# Shaping a minibinder against a Clostridium helix-turn-helix regulator

The target was a helix-turn-helix transcriptional regulator from Clostridium, possibly a single domain of it, and the binder was an 80-residue minibinder.

Target sequence: MSNIGKLFKESRIKNGLTLQDVSIKTGVSQSYISRIENNFRKDPSVKVVKALSDVYELDFYKVIELML

Starting binder: SKLVRLFRDAAKEVLGLKKFTVEAEREGEHVFVAILDETDGSYHIELPANSLPNSKEEVAKILRKAKKEGPNSLVTIPPQ

This is the structural model for those sequences.
């Protein structure tokens, strides 16, 4: 699991959120979120990364550094 | 909802899942099918968009492979 996928999954679980909860909050499909978390999507859009980072209260700049 | 229905039926029969969601998304030349179990397990299938399975037998074969690999895996079906 990549740094960003693991980070997002751990953050979601830490916040007590299901994939459906995050999907509703962000408008991102459960499939897309799950594929990011499992490292099956290596180049997610910046909009999606921002939306997930905001829900989990993560520093967007630090998240982007993990993708570089 | 032909593709999703086939995968939903097969998830019940082959994976033994009871409460789950099936989503399919096209991304370029591929269709990604996600089977999302309520306990946060998932099965992911990457299909060539130009040769999608269209029978119970084809989908069951794919899901038997996914069952072998276990949850949180990706099964990639090569193009014809």
């Amino acid at each position: 699991m990549s740094n960003i996928g693991k980070l997002f999954k751990e953050s979601r679980i830490k916040n007590g959120l299901t994939l459906q909860d995050v999907s509703i909050k962000t408008g991102v499909s459960q499939s897309y979120i799950s594929r990011i978390e499992n490292n099956f999507r290596k180049d997610p859009s910046v909009k999606v990364v921002k939306a997930l980072s905001d829900v989990y209260e993560l520093d967007f700049y630090k998240v982007i550094e993990l993708m570089l | 909802s032909k593709l999703v229905r086939l995968f939903r039926d097969a998830a019940k029969e082959v994976l033994g899942l009871k409460k789950f969601t099936v989503e399919a998304e096209r991304e370029g030349e591929h269709v990604f099918v996600a089977i999302l179990d309520e306990t946060d397990g998932s099965y992911h299938i990457e299909l060539p968009a130009n040769s999608l399975p269209n029978s119970k037998e084809e989908v069951a074969k794919i899901l038997r492979k996914a069952k072998k690999e276990g949850p949180n895996s990706l099964v990639t079906i090569p193009p014809q």

The target's site combined three serines (Ser29, Ser31, Ser34), polar Gln30 and Asn38, and positively charged Lys9, Arg12, Arg35 and Arg41. Leu19, Tyr32 and Phe40 supplied hydrophobic surface. The starting binder faced this mostly helical site with its beta strands.

All structures and outcomes came from computer prediction, and nothing was measured in a laboratory. Each mutant was made from, and compared with, the best design so far, called the incumbent.

## 1. Histidine 44 to phenylalanine

Changing binder histidine 44 to phenylalanine sent computed binding down. On strand 3, His44 had hydrogen-bonded to target Ser34 and rested against Arg35 and Phe40. The mutant could not be placed reliably on the target. Phenylalanine offered a ring without polar atoms, suggesting that the hydrogen bond mattered.

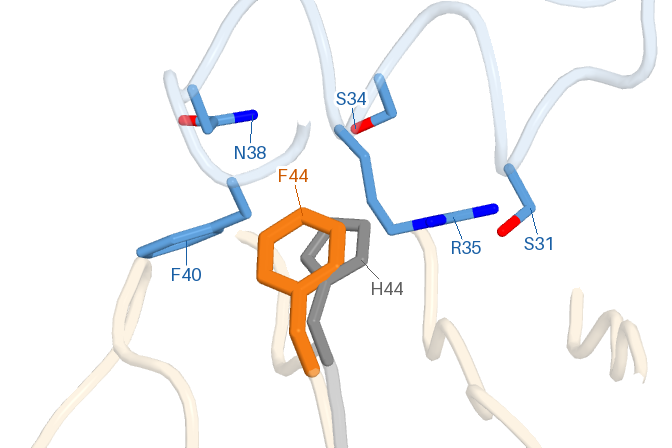
Binder histidine 44 (gray) to phenylalanine (orange), with target Ser34, Arg35 and Phe40 (blue). Throughout, dashed lines are the polar contacts of just the one model drawn; the discussion ignores those that don't recur across predictions.

## 2. Asparagine 72 to histidine, leucine 74 to phenylalanine

With asparagine 72 changed to histidine and leucine 74 to phenylalanine, computed binding fell. Loop residue His72 turned a faint contact with target Asn38 into a hydrogen bond, and Phe74, on strand 4, met target Phe40 as leucine had. Among other shifts, binder Glu25 and Ser42 lost hydrogen bonds to target Ser31 and Ser34, perhaps outweighing the gains.

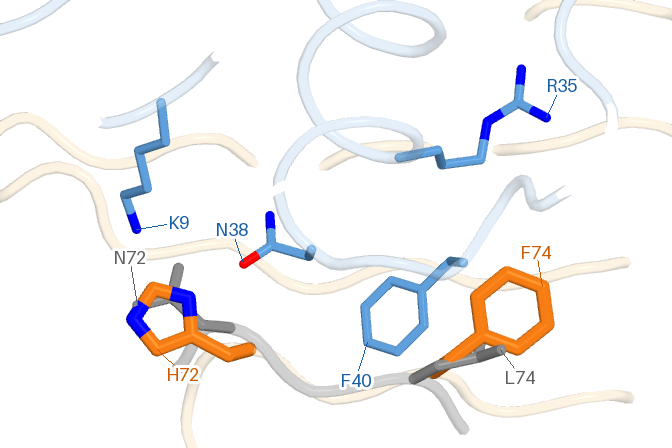
Asparagine 72 to histidine and leucine 74 to phenylalanine, with target Asn38 and Phe40.

## 3. Histidine 44 to valine

Mutating histidine 44 to valine drove computed binding far down and left no dependable bound model. Short, nonpolar valine could not reproduce the hydrogen bond to target Ser34 and probably covered less of Arg35 and Phe40.

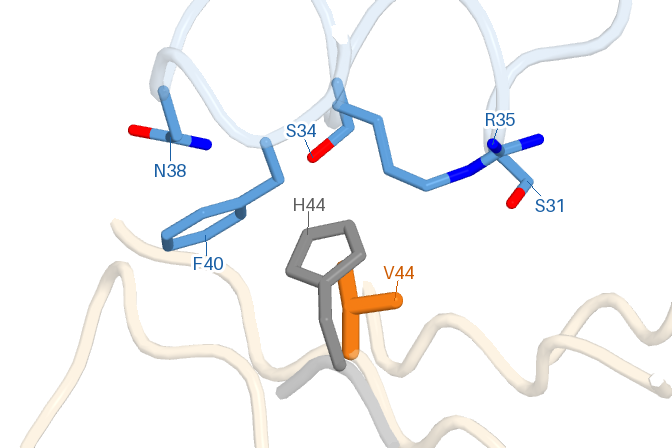
Histidine 44 to valine, with target Ser34, Arg35 and Phe40.

## 4. Alanine 34 to glycine

Alanine 34 to glycine raised computed binding, and this mutant became the incumbent. The alanine methyl on strand 2 had pressed against target Ser31, which glycine only grazed. Binder Leu36 now reached Ser31 and binder Glu23 hydrogen-bonded to the target's Gln30 backbone, although binder Glu25 lost its bond to Ser31. Removing the methyl may have let the sheet settle closer to the helix.

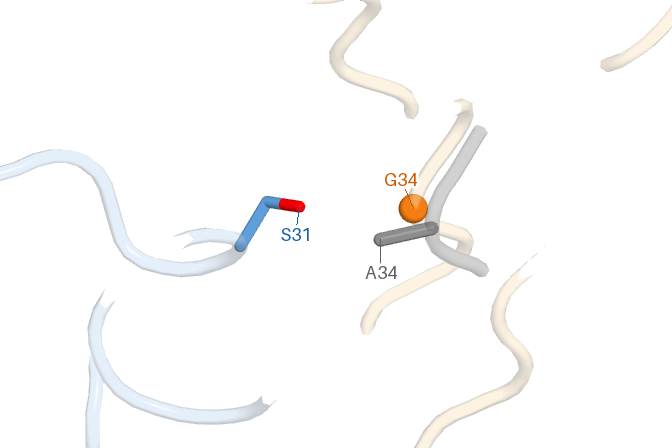
Alanine 34 to glycine, with target Ser31.

## 5. Glycine 34 to tyrosine, leucine 36 to threonine

When glycine 34 went to tyrosine and leucine 36 to threonine, computed binding dropped steeply, and the binder's placement became uncertain. Tyrosine plausibly crowded target Ser31, while threonine offered less of the hydrocarbon that Leu36 had laid against target Gln30 and Ser31. Either could have been responsible.

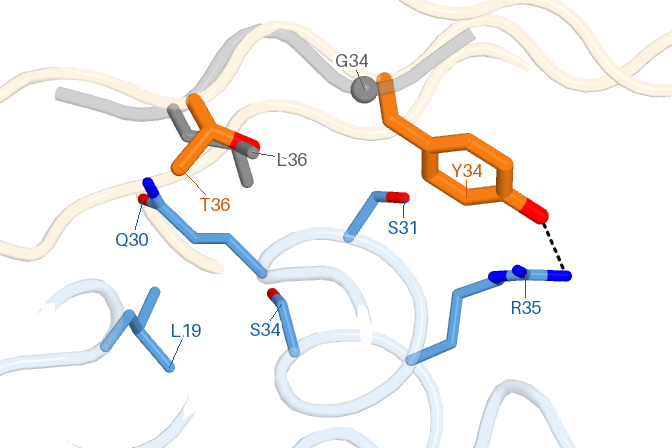
Glycine 34 to tyrosine and leucine 36 to threonine, with target Gln30 and Ser31.

## 6. Asparagine 50 to serine

Asparagine 50 to serine left computed binding about level and was not kept. Neither side chain made a lasting contact with the target from this binder loop.

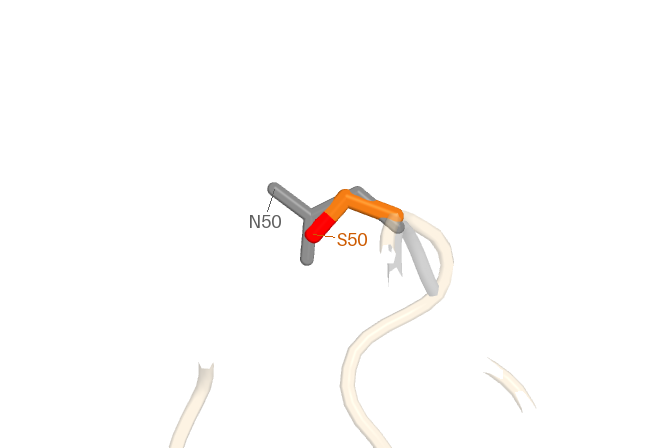
Asparagine 50 to serine, with no target residue near enough to draw.

## 7. Threonine 21 to glutamine, asparagine 72 to tryptophan

Together, threonine 21 to glutamine and asparagine 72 to tryptophan lowered computed binding. Both original residues had only brushed the target. Gln21, on strand 1, now hydrogen-bonded to target Gln30, Trp72 lay against target Asn38, and binder Asp40 gained a salt bridge to target Arg12. However, binder Glu38 and His44 lost packing against target Thr18 and Ser34, respectively. New contacts did not guarantee a better prediction.

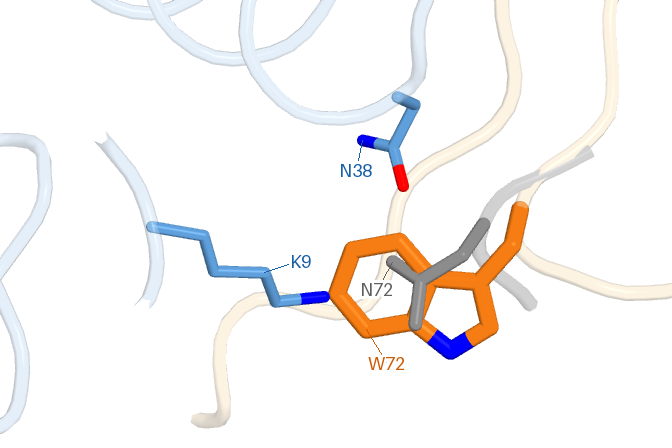
Asparagine 72 to tryptophan, with target Lys9 and Asn38.

## 8. Glycine 34 to glutamine

After the mutation of glycine 34 to glutamine, computed binding went down sharply, with no trustworthy model of the complex. This mutant isolated position 34 and supported the inference that there was little room for a side chain opposite target Ser31.

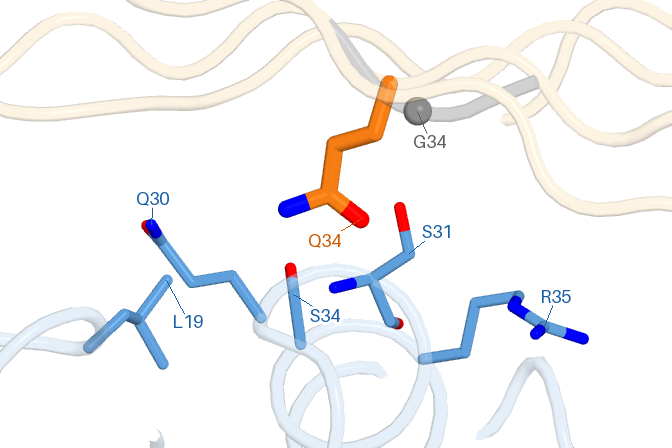
Glycine 34 to glutamine, with target Gln30, Ser31 and Ser34.

## 9. Aspartate 37 to leucine, proline 71 to glutamate

Changing aspartate 37 to leucine and proline 71 to glutamate sent computed binding far up, and both joined Gly34 in the new incumbent. Neither position, on strand 2 and in a loop respectively, touched the target steadily before or after. Binder Asp40 regained the salt bridge to target Arg12 seen in the starting design, while binder Glu38 lost contact with target Thr18. These shifts did not explain the gain, since mutant 7 shared both. An effect on the binder's own conformation was possible, but neither mutation could be credited alone.

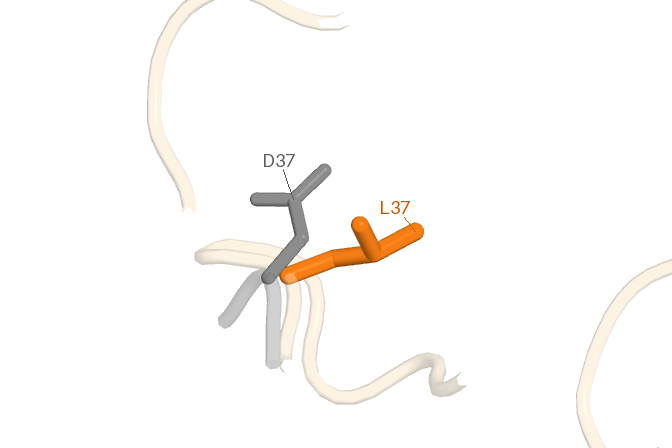
Aspartate 37 to leucine, with no target residue near enough to draw.

## 10. Leucine 36 to alanine

Trimming leucine 36 to alanine brought computed binding down a long way. Leucine had spanned target Gln30 and Ser31, whereas alanine reached only Gln30. A new contact between binder Glu23 and target Ser29 did not compensate. Unlike its strand neighbour at position 34, this position appeared to need bulk.

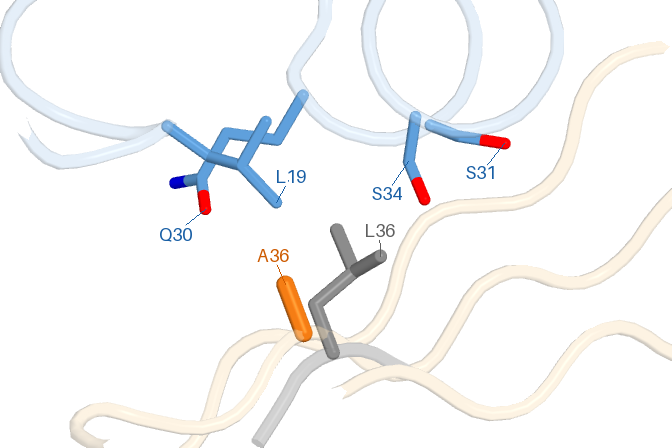
Leucine 36 to alanine, with target Leu19, Gln30 and Ser31.

## 11. Phenylalanine 32 to glutamate, histidine 44 to asparagine

Phenylalanine 32 to glutamate, paired with histidine 44 to asparagine, produced a large fall in computed binding. On strand 2, Phe32 had lain against target Arg35. Glu32 kept that contact and added salt bridges to target Arg35 and Arg41. Yet Arg35 lost its bridges to binder Glu25 and Glu27 while gaining backbone hydrogen bonds with binder Val33 and Ile45, so the new charge seemed to compete with existing partners. Of histidine's contacts with target Ser31, Ser34, Arg35 and Phe40, Asn44 retained only the last.

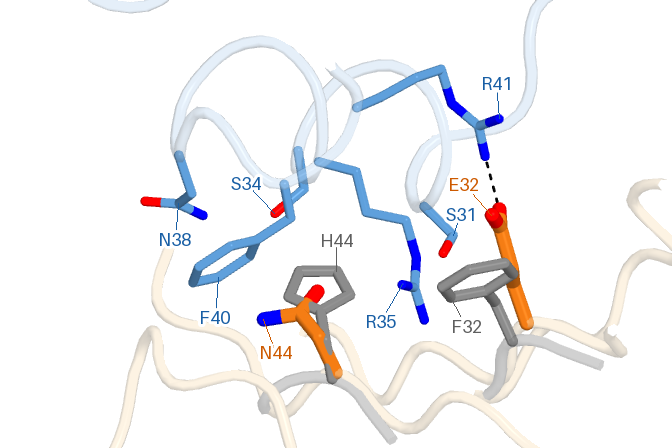
Phenylalanine 32 to glutamate and histidine 44 to asparagine, with target Arg35, Phe40 and Arg41.

## 12. Leucine 74 to methionine

With leucine 74 changed to methionine, computed binding hardly moved, and the incumbent stayed. Both side chains leaned on target Phe40, consistent with their similar size and hydrophobicity.

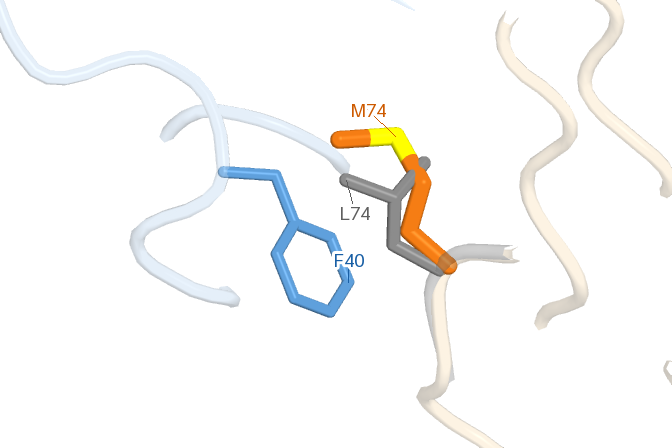
Leucine 74 to methionine, with target Phe40.

## 13. Glutamate 27 to aspartate, histidine 44 to isoleucine

Glutamate 27 to aspartate and histidine 44 to isoleucine pushed computed binding far down. The shorter acid on strand 1 preserved salt bridges to target Arg35 and Arg41. Ile44 kept only the Arg35 contact, giving up the hydrogen bond to target Ser34, and binder Leu36 slipped off target Ser31. Position 44 was the likelier cause, though this pair could not establish that.

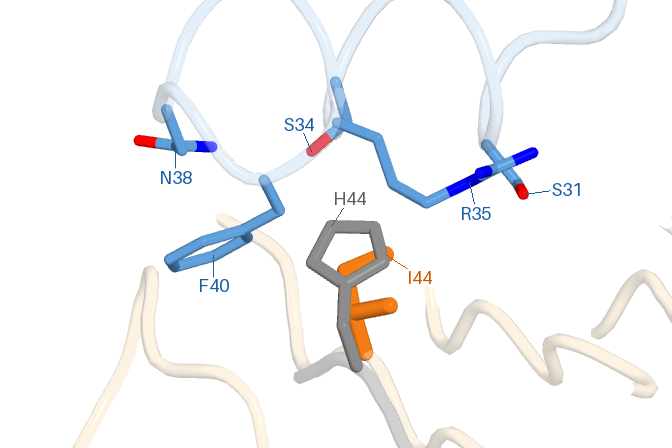
Histidine 44 to isoleucine, with target Ser34, Arg35 and Phe40.

## 14. Phenylalanine 32 to glutamine, aspartate 40 to threonine

On changing phenylalanine 32 to glutamine and aspartate 40 to threonine, computed binding fell heavily. Gln32 still touched target Arg35 but lacked an aromatic face, which generally suits arginine's flat, charged end. Neutral Thr40, on strand 3, lost the salt bridge to target Arg12. Both losses may have contributed.

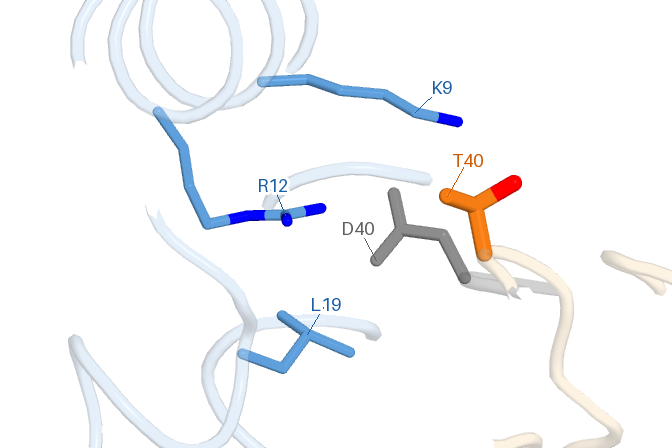
Aspartate 40 to threonine, with target Lys9, Arg12 and Leu19.

## 15. Phenylalanine 32 to aspartate, aspartate 40 to isoleucine

Combining phenylalanine 32 to aspartate with aspartate 40 to isoleucine greatly reduced computed binding. As in mutant 11, target Arg35 paired with the new acid and the binder's backbone, abandoning its bridges to binder Glu25 and Glu27. Ile40 also lost the link to target Arg12, so the damage could not be assigned to one position.

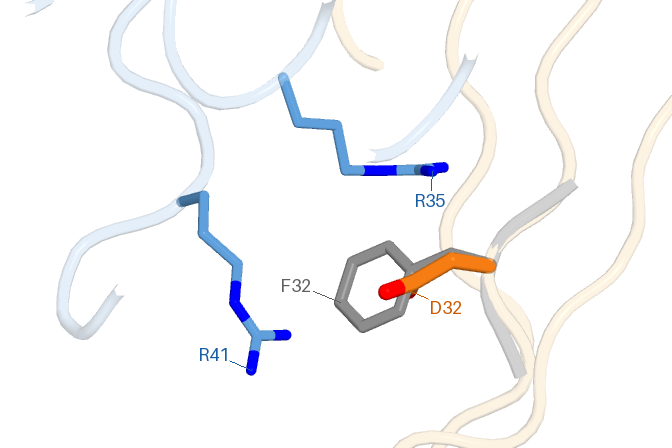
Phenylalanine 32 to aspartate, with target Arg35 and Arg41.

## 16. Glutamate 25 to arginine

Glutamate 25 to arginine made computed binding plunge, and no reliable bound arrangement emerged. From strand 1, Glu25 had hydrogen-bonded to target Ser29 and formed a salt bridge with Arg35. Reversing its charge presumably replaced attraction with repulsion.

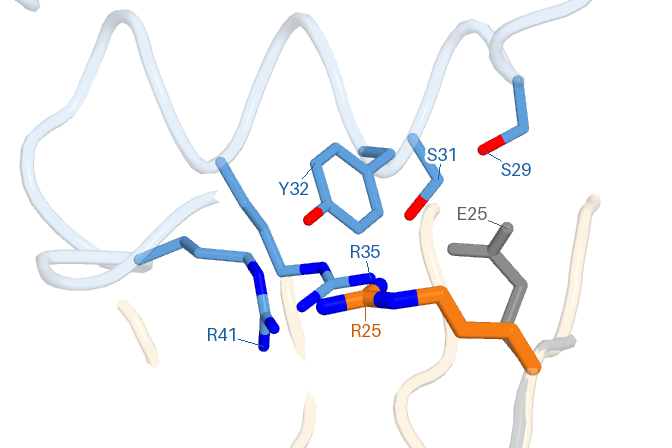
Glutamate 25 to arginine, overlaid on the incumbent's pose, with target Ser29, Arg35 and Arg41.

## 17. Glutamate 25 to aspartate, phenylalanine 32 to alanine

With glutamate 25 shortened to aspartate and phenylalanine 32 to alanine, computed binding went down. Asp25 held the hydrogen bond to target Ser29 but lost the bridge to Arg35, suggesting that reach mattered as well as charge. Binder Ala32 still contacted that arginine, though with less surface to offer.

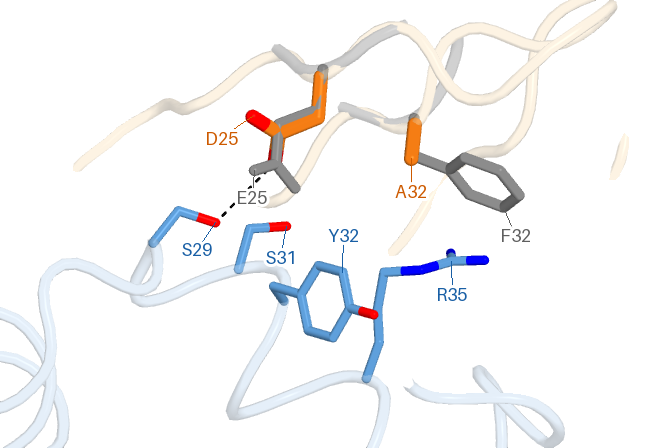
Glutamate 25 to aspartate and phenylalanine 32 to alanine, with target Ser29 and Arg35.

## 18. Phenylalanine 32 to aspartate, glycine 34 to valine

Phenylalanine 32 to aspartate and glycine 34 to valine took computed binding down sharply. The complex was too uncertain for contacts to be read. By analogy with earlier mutants, valine may have crowded target Ser31 while aspartate disturbed the pairing around target Arg35.

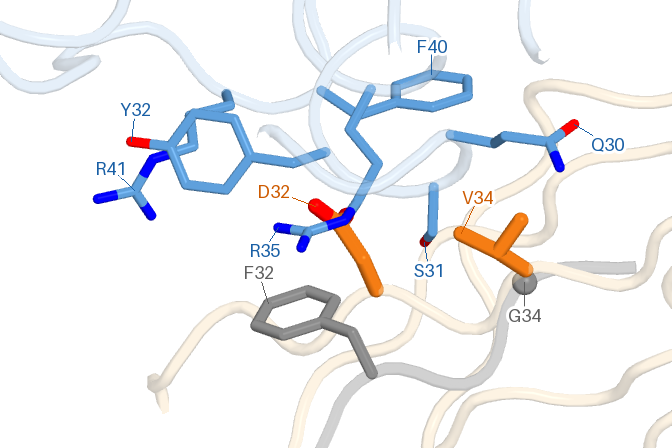
Phenylalanine 32 to aspartate and glycine 34 to valine, overlaid on the incumbent's pose, with target Ser31 and Arg35.

## 19. Threonine 21 to serine

Threonine 21 to serine made no clear difference to computed binding and was not carried forward. Both residues merely skimmed target Gln30, so the missing methyl apparently mattered little.

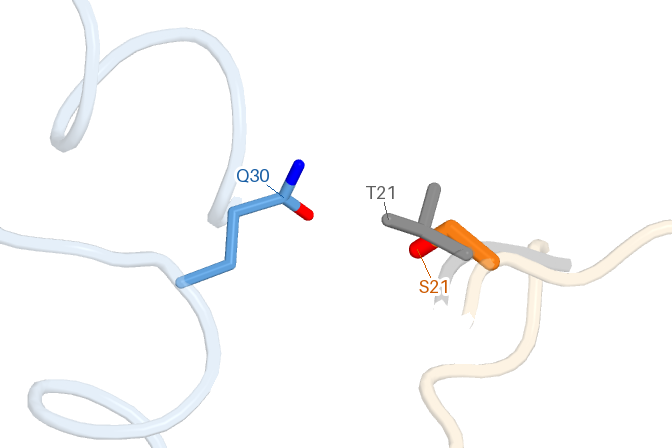
Threonine 21 to serine, with target Gln30.

## The final design and what the target wanted

The best design was mutant 9, carrying alanine 34 to glycine, aspartate 37 to leucine and proline 71 to glutamate. Its computed binding stood far above the starting design's, and its interface was predicted with confidence.

Final binder: SKLVRLFRDAAKEVLGLKKFTVEAEREGEHVFVGILLETDGSYHIELPANSLPNSKEEVAKILRKAKKEGENSLVTIPPQ

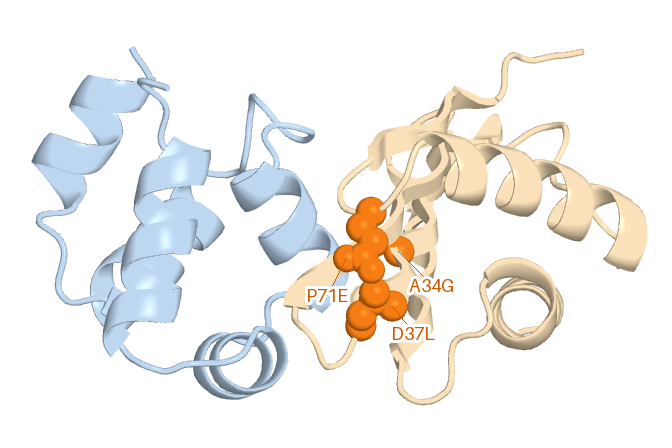
The final complex, with the target pale blue, the binder pale orange and side chains differing from the start as orange spheres.

The predictions favored a sheet that met the target's arginines with well-placed acids: binder Glu25 at target Arg35, Glu27 at Arg35 and Arg41, and Asp40 at Arg12. Binder Glu23 added hydrogen bonds to the backbone of target Gln30 and Ser31, and binder Ser42 bonded to target Ser34. Binder position 44 preferred histidine, probably because it could both pack and hydrogen-bond. An aromatic ring at binder position 32 also seemed favored, although that position, like 27 and 40, was never mutated alone.

Opposite target Gln30 and Ser31, the predictions favored glycine at binder position 34 and leucine's bulk at 36. Leucine or methionine at 74 served against target Phe40. Binder Leu37 and Glu71 were favored as a pair for reasons the contacts left open, while positions 21 and 50 tolerated serine. The changes to avoid, on these predictions, were enlarging position 34, shrinking Leu36, replacing His44, putting positive charge at 25 and, more tentatively, adding an acid at 32 that competed for target Arg35.